The starting design was a 73-residue minibinder that lay with its second helix across the target, an XRE family transcriptional regulator from Roseburia intestinalis. The structures and outcomes described here were all computed, and none was measured.

Target sequence: MGKITDMNTRALENAENYDDAKLNGLFDAKEFCTELSNLINSKGLKIDEILDHCYISRSYLMDMKNPSKNIQPKRNKILDLCLGINASKEETNTLLRLAHYQPLDSRGENLDRIIIWGLAQKKNNEEIRSKLYEYGYTEFWEQ

Starting binder sequence: LLEQLRELQQEAMKSRNPEVFRALIKALFTLHRVQRRMAERGGHHHHHHLTDEDKAEIERAIDKLREKLREAQ

Predicted complex (target, then binder):
Amino acid sequence: MGKITDMNTRALENAENYDDAKLNGLFDAKEFCTELSNLINSKGLKIDEILDHCYISRSYLMDMKNPSKNIQPKRNKILDLCLGINASKEETNTLLRLAHYQPLDSRGENLDRIIIWGLAQKKNNEEIRSKLYEYGYTEFWEQ
Amino acid sequence: LLEQLRELQQEAMKSRNPEVFRALIKALFTLHRVQRRMAERGGHHHHHHLTDEDKAEIERAIDKLREKLREAQ
């Protein structure tokens, strides 16, 4: 949270064109939370159902949904949530983009490739995590 | 129970066996769900005490993990 605020301030300080600076570096919690709420509602899921399929805490999930907190969720937490609610790759990448993270990229590490595969094959969070463990991605999710 | 599961997790990582990993992940999710239920059952001040049902649920998941570890040897 502090690092993003510092980055935004320096980007604004160095920008010659405010219209360009306005588009870059701004995390918009309201837009992220709106998209997240729409996604959860479209899946017909209650909070307890989401928590049963994710490894995130109730407090973390409620913070992710609350625009007043103005909190940028961590990339792995967004991924864990998306796996738990059976989001599509496109829905996942929309949330990642709104949170200012790189999208799932099949040309990168096995982590992203396994997640893309799991979402396309409609695997659940437990199945995808098990596959991630096979490739050594065990500590990524515990933060 | 938690320390027992952590020891089994270390063994599971050495196995590099998909069936073991599936059992481990199920045990970890079971523990997570039980911990959430404990927090909610404790009301305003969390008295983190396992019910007999919660303990049995975790023990069954751990027993399954042990079974898969034995099969993987």

Toward the beginning of that helix, the binder's Phe21, Leu24 and Ile25 gathered around the target's Tyr133, joined by Met13 from the first helix. In the middle, Phe29 and His32 met the target's loop at Cys54 and Tyr55. Farther along, Arg33, Arg36 and Glu40 formed salt bridges. Each variant was built on the best design so far, called the template.

The first variant carried His32Asp. The histidine had hydrogen bonded to the backbone of the target's Cys54 and rested against Tyr55. The modelled interaction became much weaker, and the binder could not be placed reliably. Aspartate is short, charged and normally unable to donate a hydrogen bond, so it probably could not take over either role.

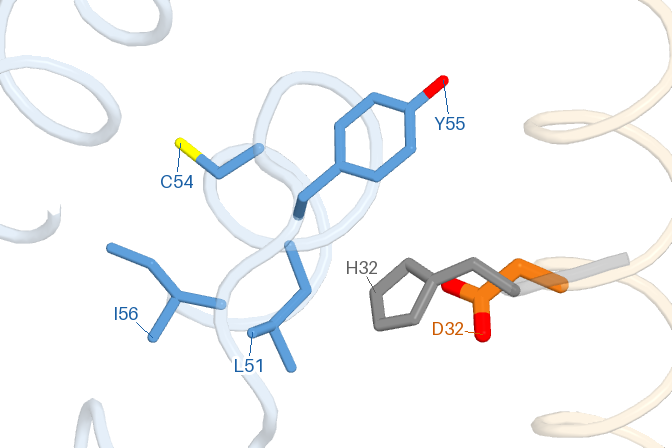
His32Asp beside the target's Cys54 and Tyr55, with the old side chain in gray, the new one in orange and target residues in blue. Dashes in these pictures mark polar contacts in a single prediction; the discussion ignores those that don't recur across predictions.

Next came Phe29Tyr, Arg33Ser and Glu40Gln together. Phe29 had touched the target's His53, Cys54, Asn125, Glu126 and Arg129, while Arg33 had paired with Glu126 and Glu40 with Arg58. This variant ranked far lower, again without a dependable position on the target. It removed charged partners and added a hydroxyl to a central ring, but those effects could not be separated.

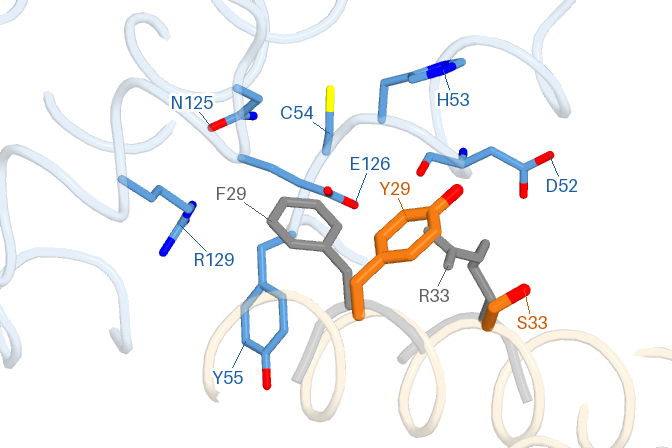
Phe29Tyr and Arg33Ser, overlaid on the earlier design's pose, near the target's Asp52, Cys54 and Glu126.

Phe29Gln changed only that central ring, which had spanned the target's Cys54 and Arg129. It was predicted to impair binding severely, and no trustworthy arrangement of the complex emerged. A polar amide was presumably a poor substitute for a hydrophobic side chain in the middle of the interface.

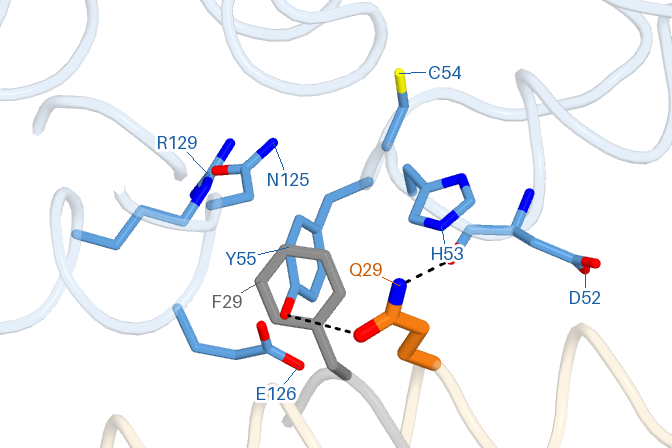
Phe29Gln among the target's His53, Cys54, Tyr55 and Arg129.

Lys26Arg altered a second-helix residue that had made no consistent contact with the target. The modelled interaction grew much stronger, and this variant became the template. Arg26 lay against the target's Glu126 and formed a salt bridge with it, while the binder's Phe21 gained contact with Ser130. Arginine's longer reach and broad guanidinium group likely engaged the carboxylate more steadily than lysine could.

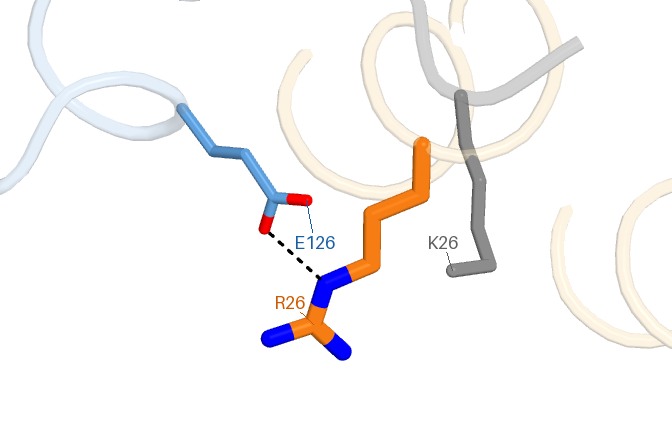
Lys26Arg next to the target's Glu126.

The following variant combined Leu28Phe, Phe29Leu and Asp52Pro. In the template, Leu28 touched the target's Tyr133, and Phe29 touched His53, Cys54, Tyr55 and Arg129. The binder's own Asp52, in its third helix, had no lasting target contact. The combination underperformed badly in silico. Phe28 met Tyr55 instead of Tyr133, and Leu29 kept only Cys54 and Tyr55. Proline may also have disturbed the third helix, though no single mutation could be blamed.

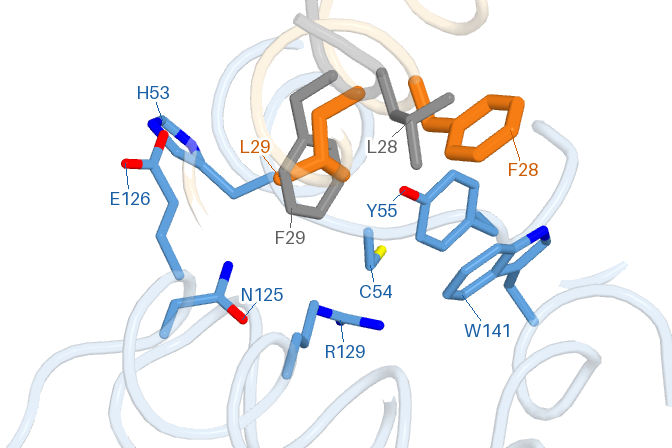
Leu28Phe and Phe29Leu near the target's Cys54, Tyr55 and Arg129.

Leu28Phe was then tested alone, enlarging a side chain that leaned on the target's Tyr133. It ranked lower than the template. The new ring still touched Tyr133, so the extra bulk brought no new partner and may have fitted less comfortably than leucine.

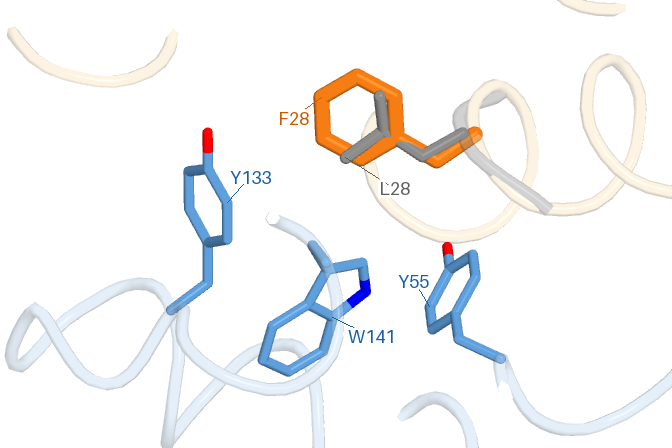
Leu28Phe with the target's Tyr55, Tyr133 and Trp141.

Arg22Val replaced an arginine that, in this template, formed a salt bridge with the target's Glu127. The modelled interaction weakened sharply. Valine only grazed Ser130, although the binder's Phe29 picked up Asn125 and Glu126, and Arg33 bonded to the backbone of the target's Asp52. Losing the charge pair plausibly hurt in this setting, where valine made little contact to replace it.

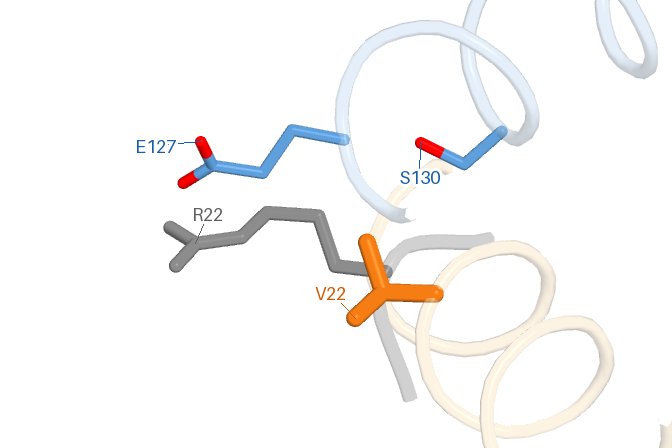
Arg22Val near the target's Glu127 and Ser130.

Ile25Trp changed a residue nestled among the target's Glu126, Arg129, Ser130 and Tyr133. The variant ranked far lower. Tryptophan hydrogen bonded to Tyr55 but gave up Ser130 and Tyr133. Elsewhere on the binder, Met13 lost Tyr133, Phe29 lost Arg129 and His32 lost its bond to Cys54. Such widespread changes suggested that the indole was too large and had shifted the binder.

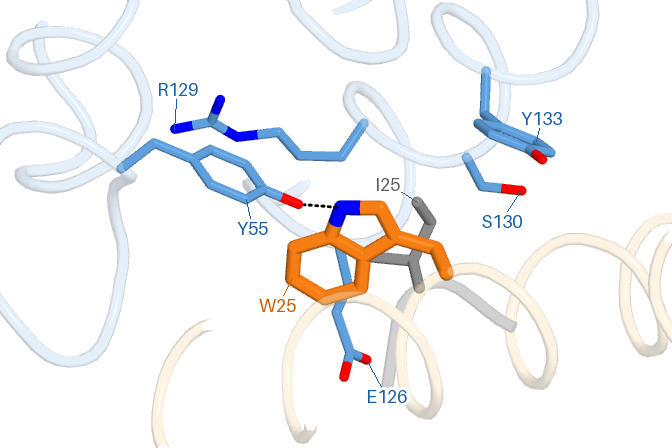
Ile25Trp amid the target's Tyr55, Glu126, Arg129, Ser130 and Tyr133.

His32Met returned to the histidine that bonded to the target's Cys54 backbone and touched Tyr55. It was predicted to impair binding greatly. Methionine lay against both residues but made no hydrogen bond, and the binder's Arg36 lost its salt bridge to Asp48. Taken with the aspartate result, this suggested that the position needed histidine's pairing of a ring and a hydrogen bond donor.

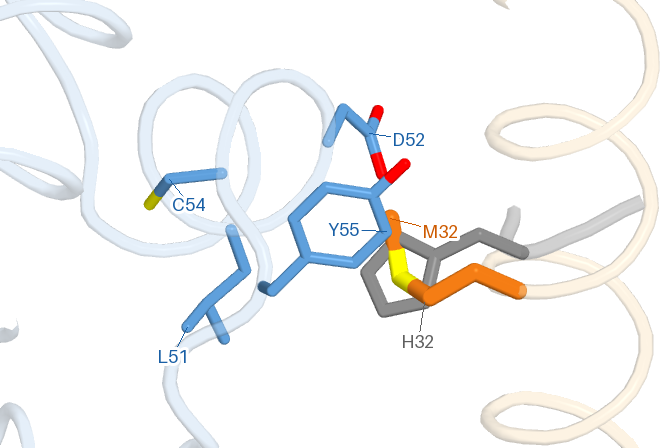
His32Met beside the target's Cys54 and Tyr55.

Phe21Gln, Arg26Lys and Glu40Lys arrived as a set. Phe21 had covered the target's Ser130, Tyr133 and Glu134, while Arg26 had paired with Glu126 and Glu40 with Arg58. The modelled interaction was far weaker. Gln21 merely brushed the ring's former partners, Lys26 touched Glu126 without a salt bridge, and Lys40 paired with Asp48 instead. Undoing the earlier arginine mutation probably contributed, but the other changes could have too.

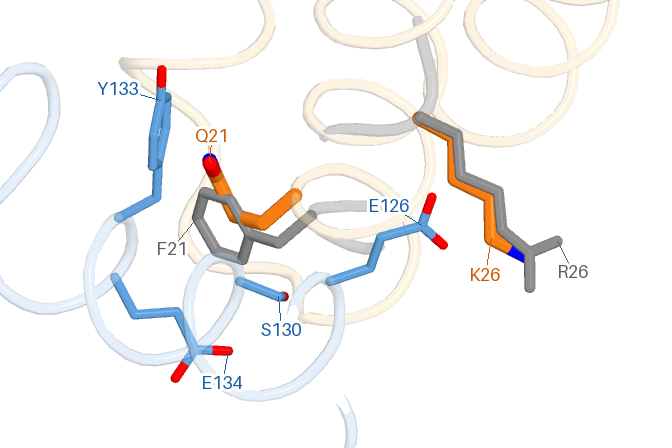
Phe21Gln and Arg26Lys facing the target's Glu126, Ser130, Tyr133 and Glu134.

Phe21Leu put a smaller hydrophobic residue in place of the ring over the target's Ser130, Tyr133 and Glu134. The ranking was essentially unchanged, and the template stayed. Leucine kept Ser130 and Glu134 but not Tyr133, which also lost a hydrogen bond from the binder's Gln9. An aromatic ring was apparently optional here.

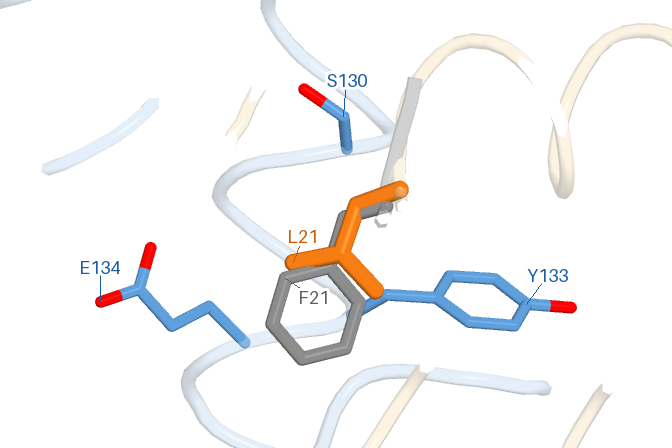
Phe21Leu against the target's Ser130, Tyr133 and Glu134.

Val20Ala, Phe21Leu and Arg22Val were then combined. Val20 had no regular target contact, Phe21 covered the same patch as before, and Arg22 paired with the target's Glu127. This variant outperformed the template in silico, and all three mutations were carried forward. Ala20 stayed clear of the target, Leu21 touched Ser130 and Glu134, and Val22 now reached Glu127. The binder's Arg16 gained a salt bridge to Glu134, and Met13 gained contact with Thr138.

Since Arg22Val alone had ranked far lower, its effect evidently depended on its neighbors. The smaller side chains may together have let this end of the binder settle differently, but the gain could not be assigned to any one of them.

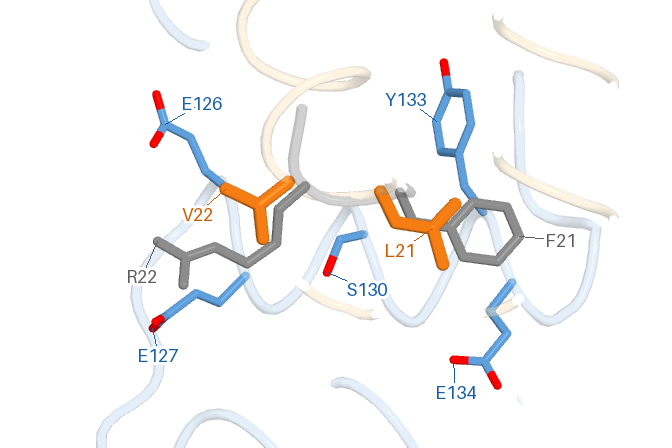
Phe21Leu and Arg22Val near the target's Glu127, Ser130 and Glu134.

On the new template, Phe29Leu shrank the ring that touched the target's His53, Cys54, Tyr55 and Arg129. Predicted binding stayed about level, and the mutation was not kept. Leucine retained only Tyr55, and the binder's His32 lost its bond to Cys54, while Gln9 regained its bond to Tyr133. That leucine was tolerated where glutamine was not suggested that hydrophobic character mattered more than the ring. It also showed that the His32 bond could go without a clear penalty, so that bond alone probably did not explain the histidine's value.

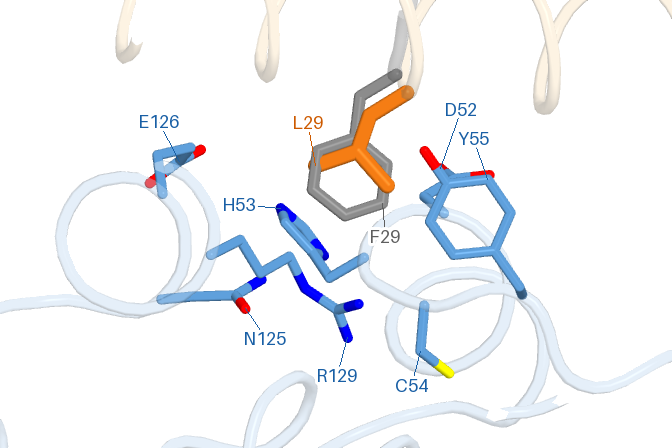
Phe29Leu near the target's His53, Cys54, Tyr55 and Arg129.

Leu21Glu placed an acid where leucine had touched the target's Ser130 and Glu134. The variant underperformed by a wide margin in silico. Glu21 sat close to the like-charged Glu134, and the binder's Met13, Arg16 and His32 each lost a contact. Repulsion and the loss of a nonpolar surface were the likely causes.

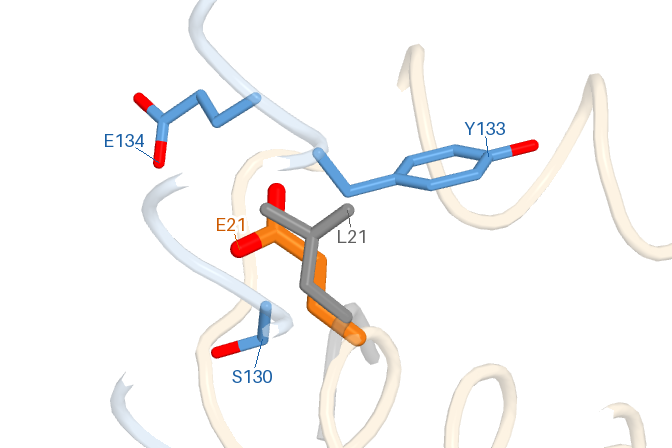
Leu21Glu near the target's Ser130, Tyr133 and Glu134.

Leu21Tyr tried a phenol ring at the same spot over the target's Ser130 and Glu134. It ranked far below the template. Tyrosine touched both residues and Tyr133 as well, but the binder's Met13, Arg16 and Val22 lost contact with Thr138, Glu134 and Glu127, respectively. Phenylalanine had matched leucine on the previous template, so the added hydroxyl, or a poorer fit for rings in this one, may have been responsible.

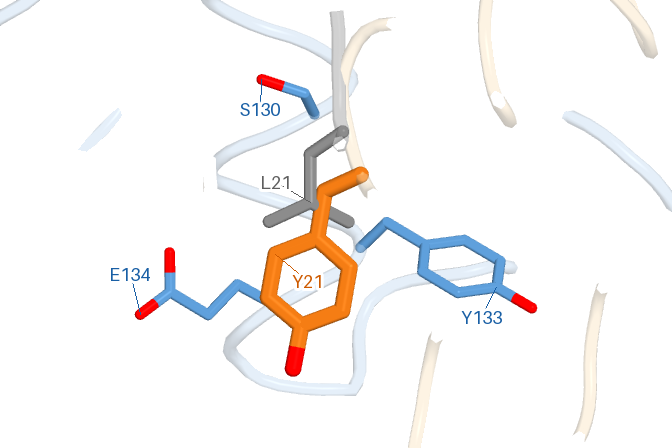
Leu21Tyr with the target's Ser130, Tyr133 and Glu134.

Arg36Lys changed a residue that touched the target's Leu51 and formed a salt bridge with its Asp52, close to the like-charged Arg58. The modelled interaction became much weaker. Lysine bonded to the backbone of Leu51, Cys54 and Ile56 in place of the salt bridge, and the binder's Met13, Arg16 and Leu21 lost contacts at the far end. Keeping the charge was not enough, perhaps because lysine's new grip tilted the helix.

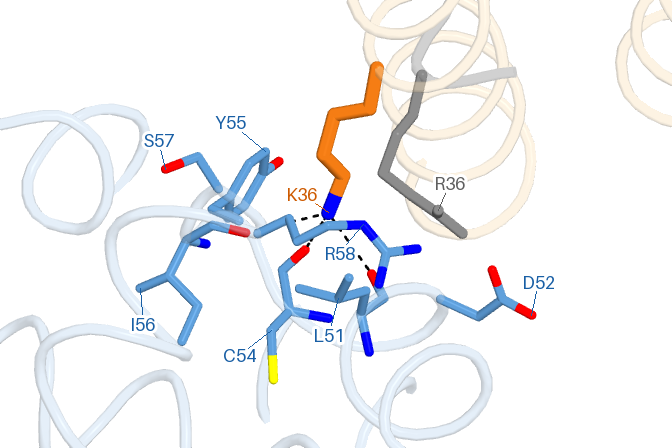
Arg36Lys near the target's Leu51, Asp52, Cys54, Ile56 and Arg58.

Thr30Ala trimmed a second-helix residue with no persistent target contact. The variant ranked about level with the template and was not adopted. Alanine made no contact either, consistent with a position that contributed little to the interface.

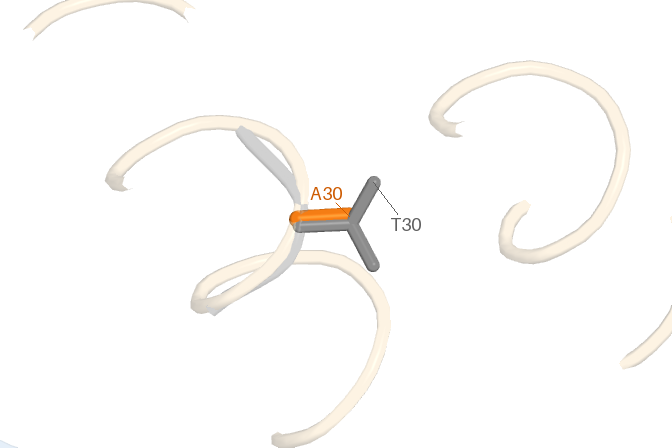
Thr30Ala, with no target residue close enough to be drawn.

Leu28Phe was tried on this template too, where the leucine still rested on the target's Tyr133. It was predicted to impair binding. The ring kept Tyr133, and the binder's Gln9 and Phe29 gained contacts, but Met13 lost Thr138 and Leu21 lost Ser130. Results on two templates now suggested that leucine was the better size.

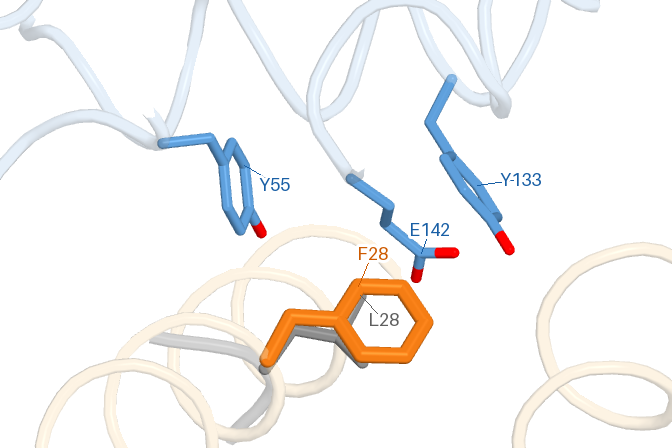
Leu28Phe with the target's Tyr55, Tyr133 and Glu142.

Val34Ala altered another second-helix residue that did not reliably touch the target. The modelled interaction strengthened, and the mutation was kept. Ala34 made no contact itself, but the neighboring Arg33 gained a hydrogen bond to the backbone of the target's Asp52. Alanine favors helices more than valine does and may have steadied this stretch, though the contacts alone did not establish why it helped.

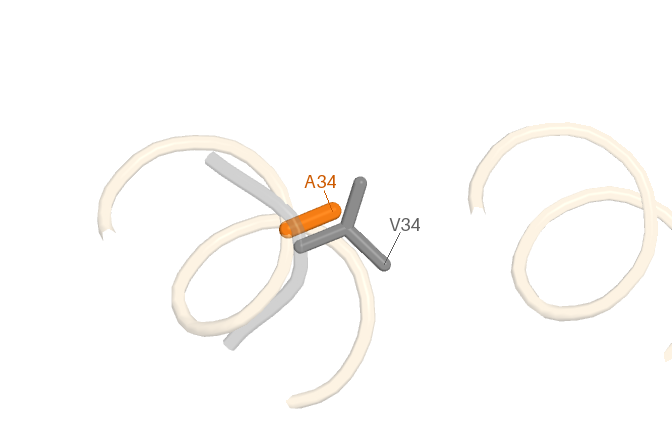
Val34Ala, with no target residue near enough to appear.

That variant was the best overall, carrying Val20Ala, Phe21Leu, Arg22Val, Lys26Arg and Val34Ala. It ranked far above the starting design, and its interface was predicted with confidence.

Final binder sequence: LLEQLRELQQEAMKSRNPEALVALIRALFTLHRAQRRMAERGGHHHHHHLTDEDKAEIERAIDKLREKLREAQ

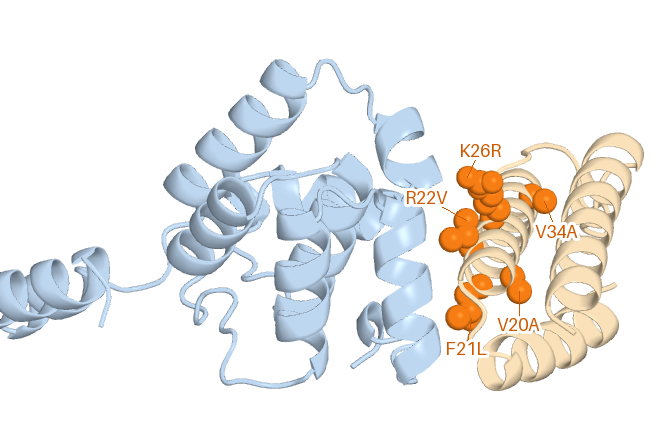
The final complex, with the target in pale blue, the binder in pale orange and side chains that differ from the start as orange spheres.

For this target, the predictions favored a helix with a hydrophobic center and charged flanks. The binder's Met13, Leu24, Ile25 and Leu28 surrounded the target's Tyr133, and large aromatics at binder positions 25 and 28 ranked lower. Position 21 suited leucine or phenylalanine, while glutamate and tyrosine fared poorly. Facing the target's Cys54 and Tyr55, position 29 favored phenylalanine or leucine over glutamine, and position 32 favored histidine over aspartate or methionine.

On the flanks, the predictions preferred arginine to lysine at binder position 26, opposite the target's Glu126, and at position 36, opposite Asp48 and Asp52. The binder's Arg16, Arg33 and Glu40 added polar contacts with the target's Glu134, Asp52 and Arg58, though none was tested alone. Alanine was favored at position 34, outside the interface, and valine at 22 only alongside Ala20 and Leu21. The changes the predictions argued against were extra bulk around the target's Tyr133, an acid beside its Glu134, and lysine as a stand-in for those two arginines.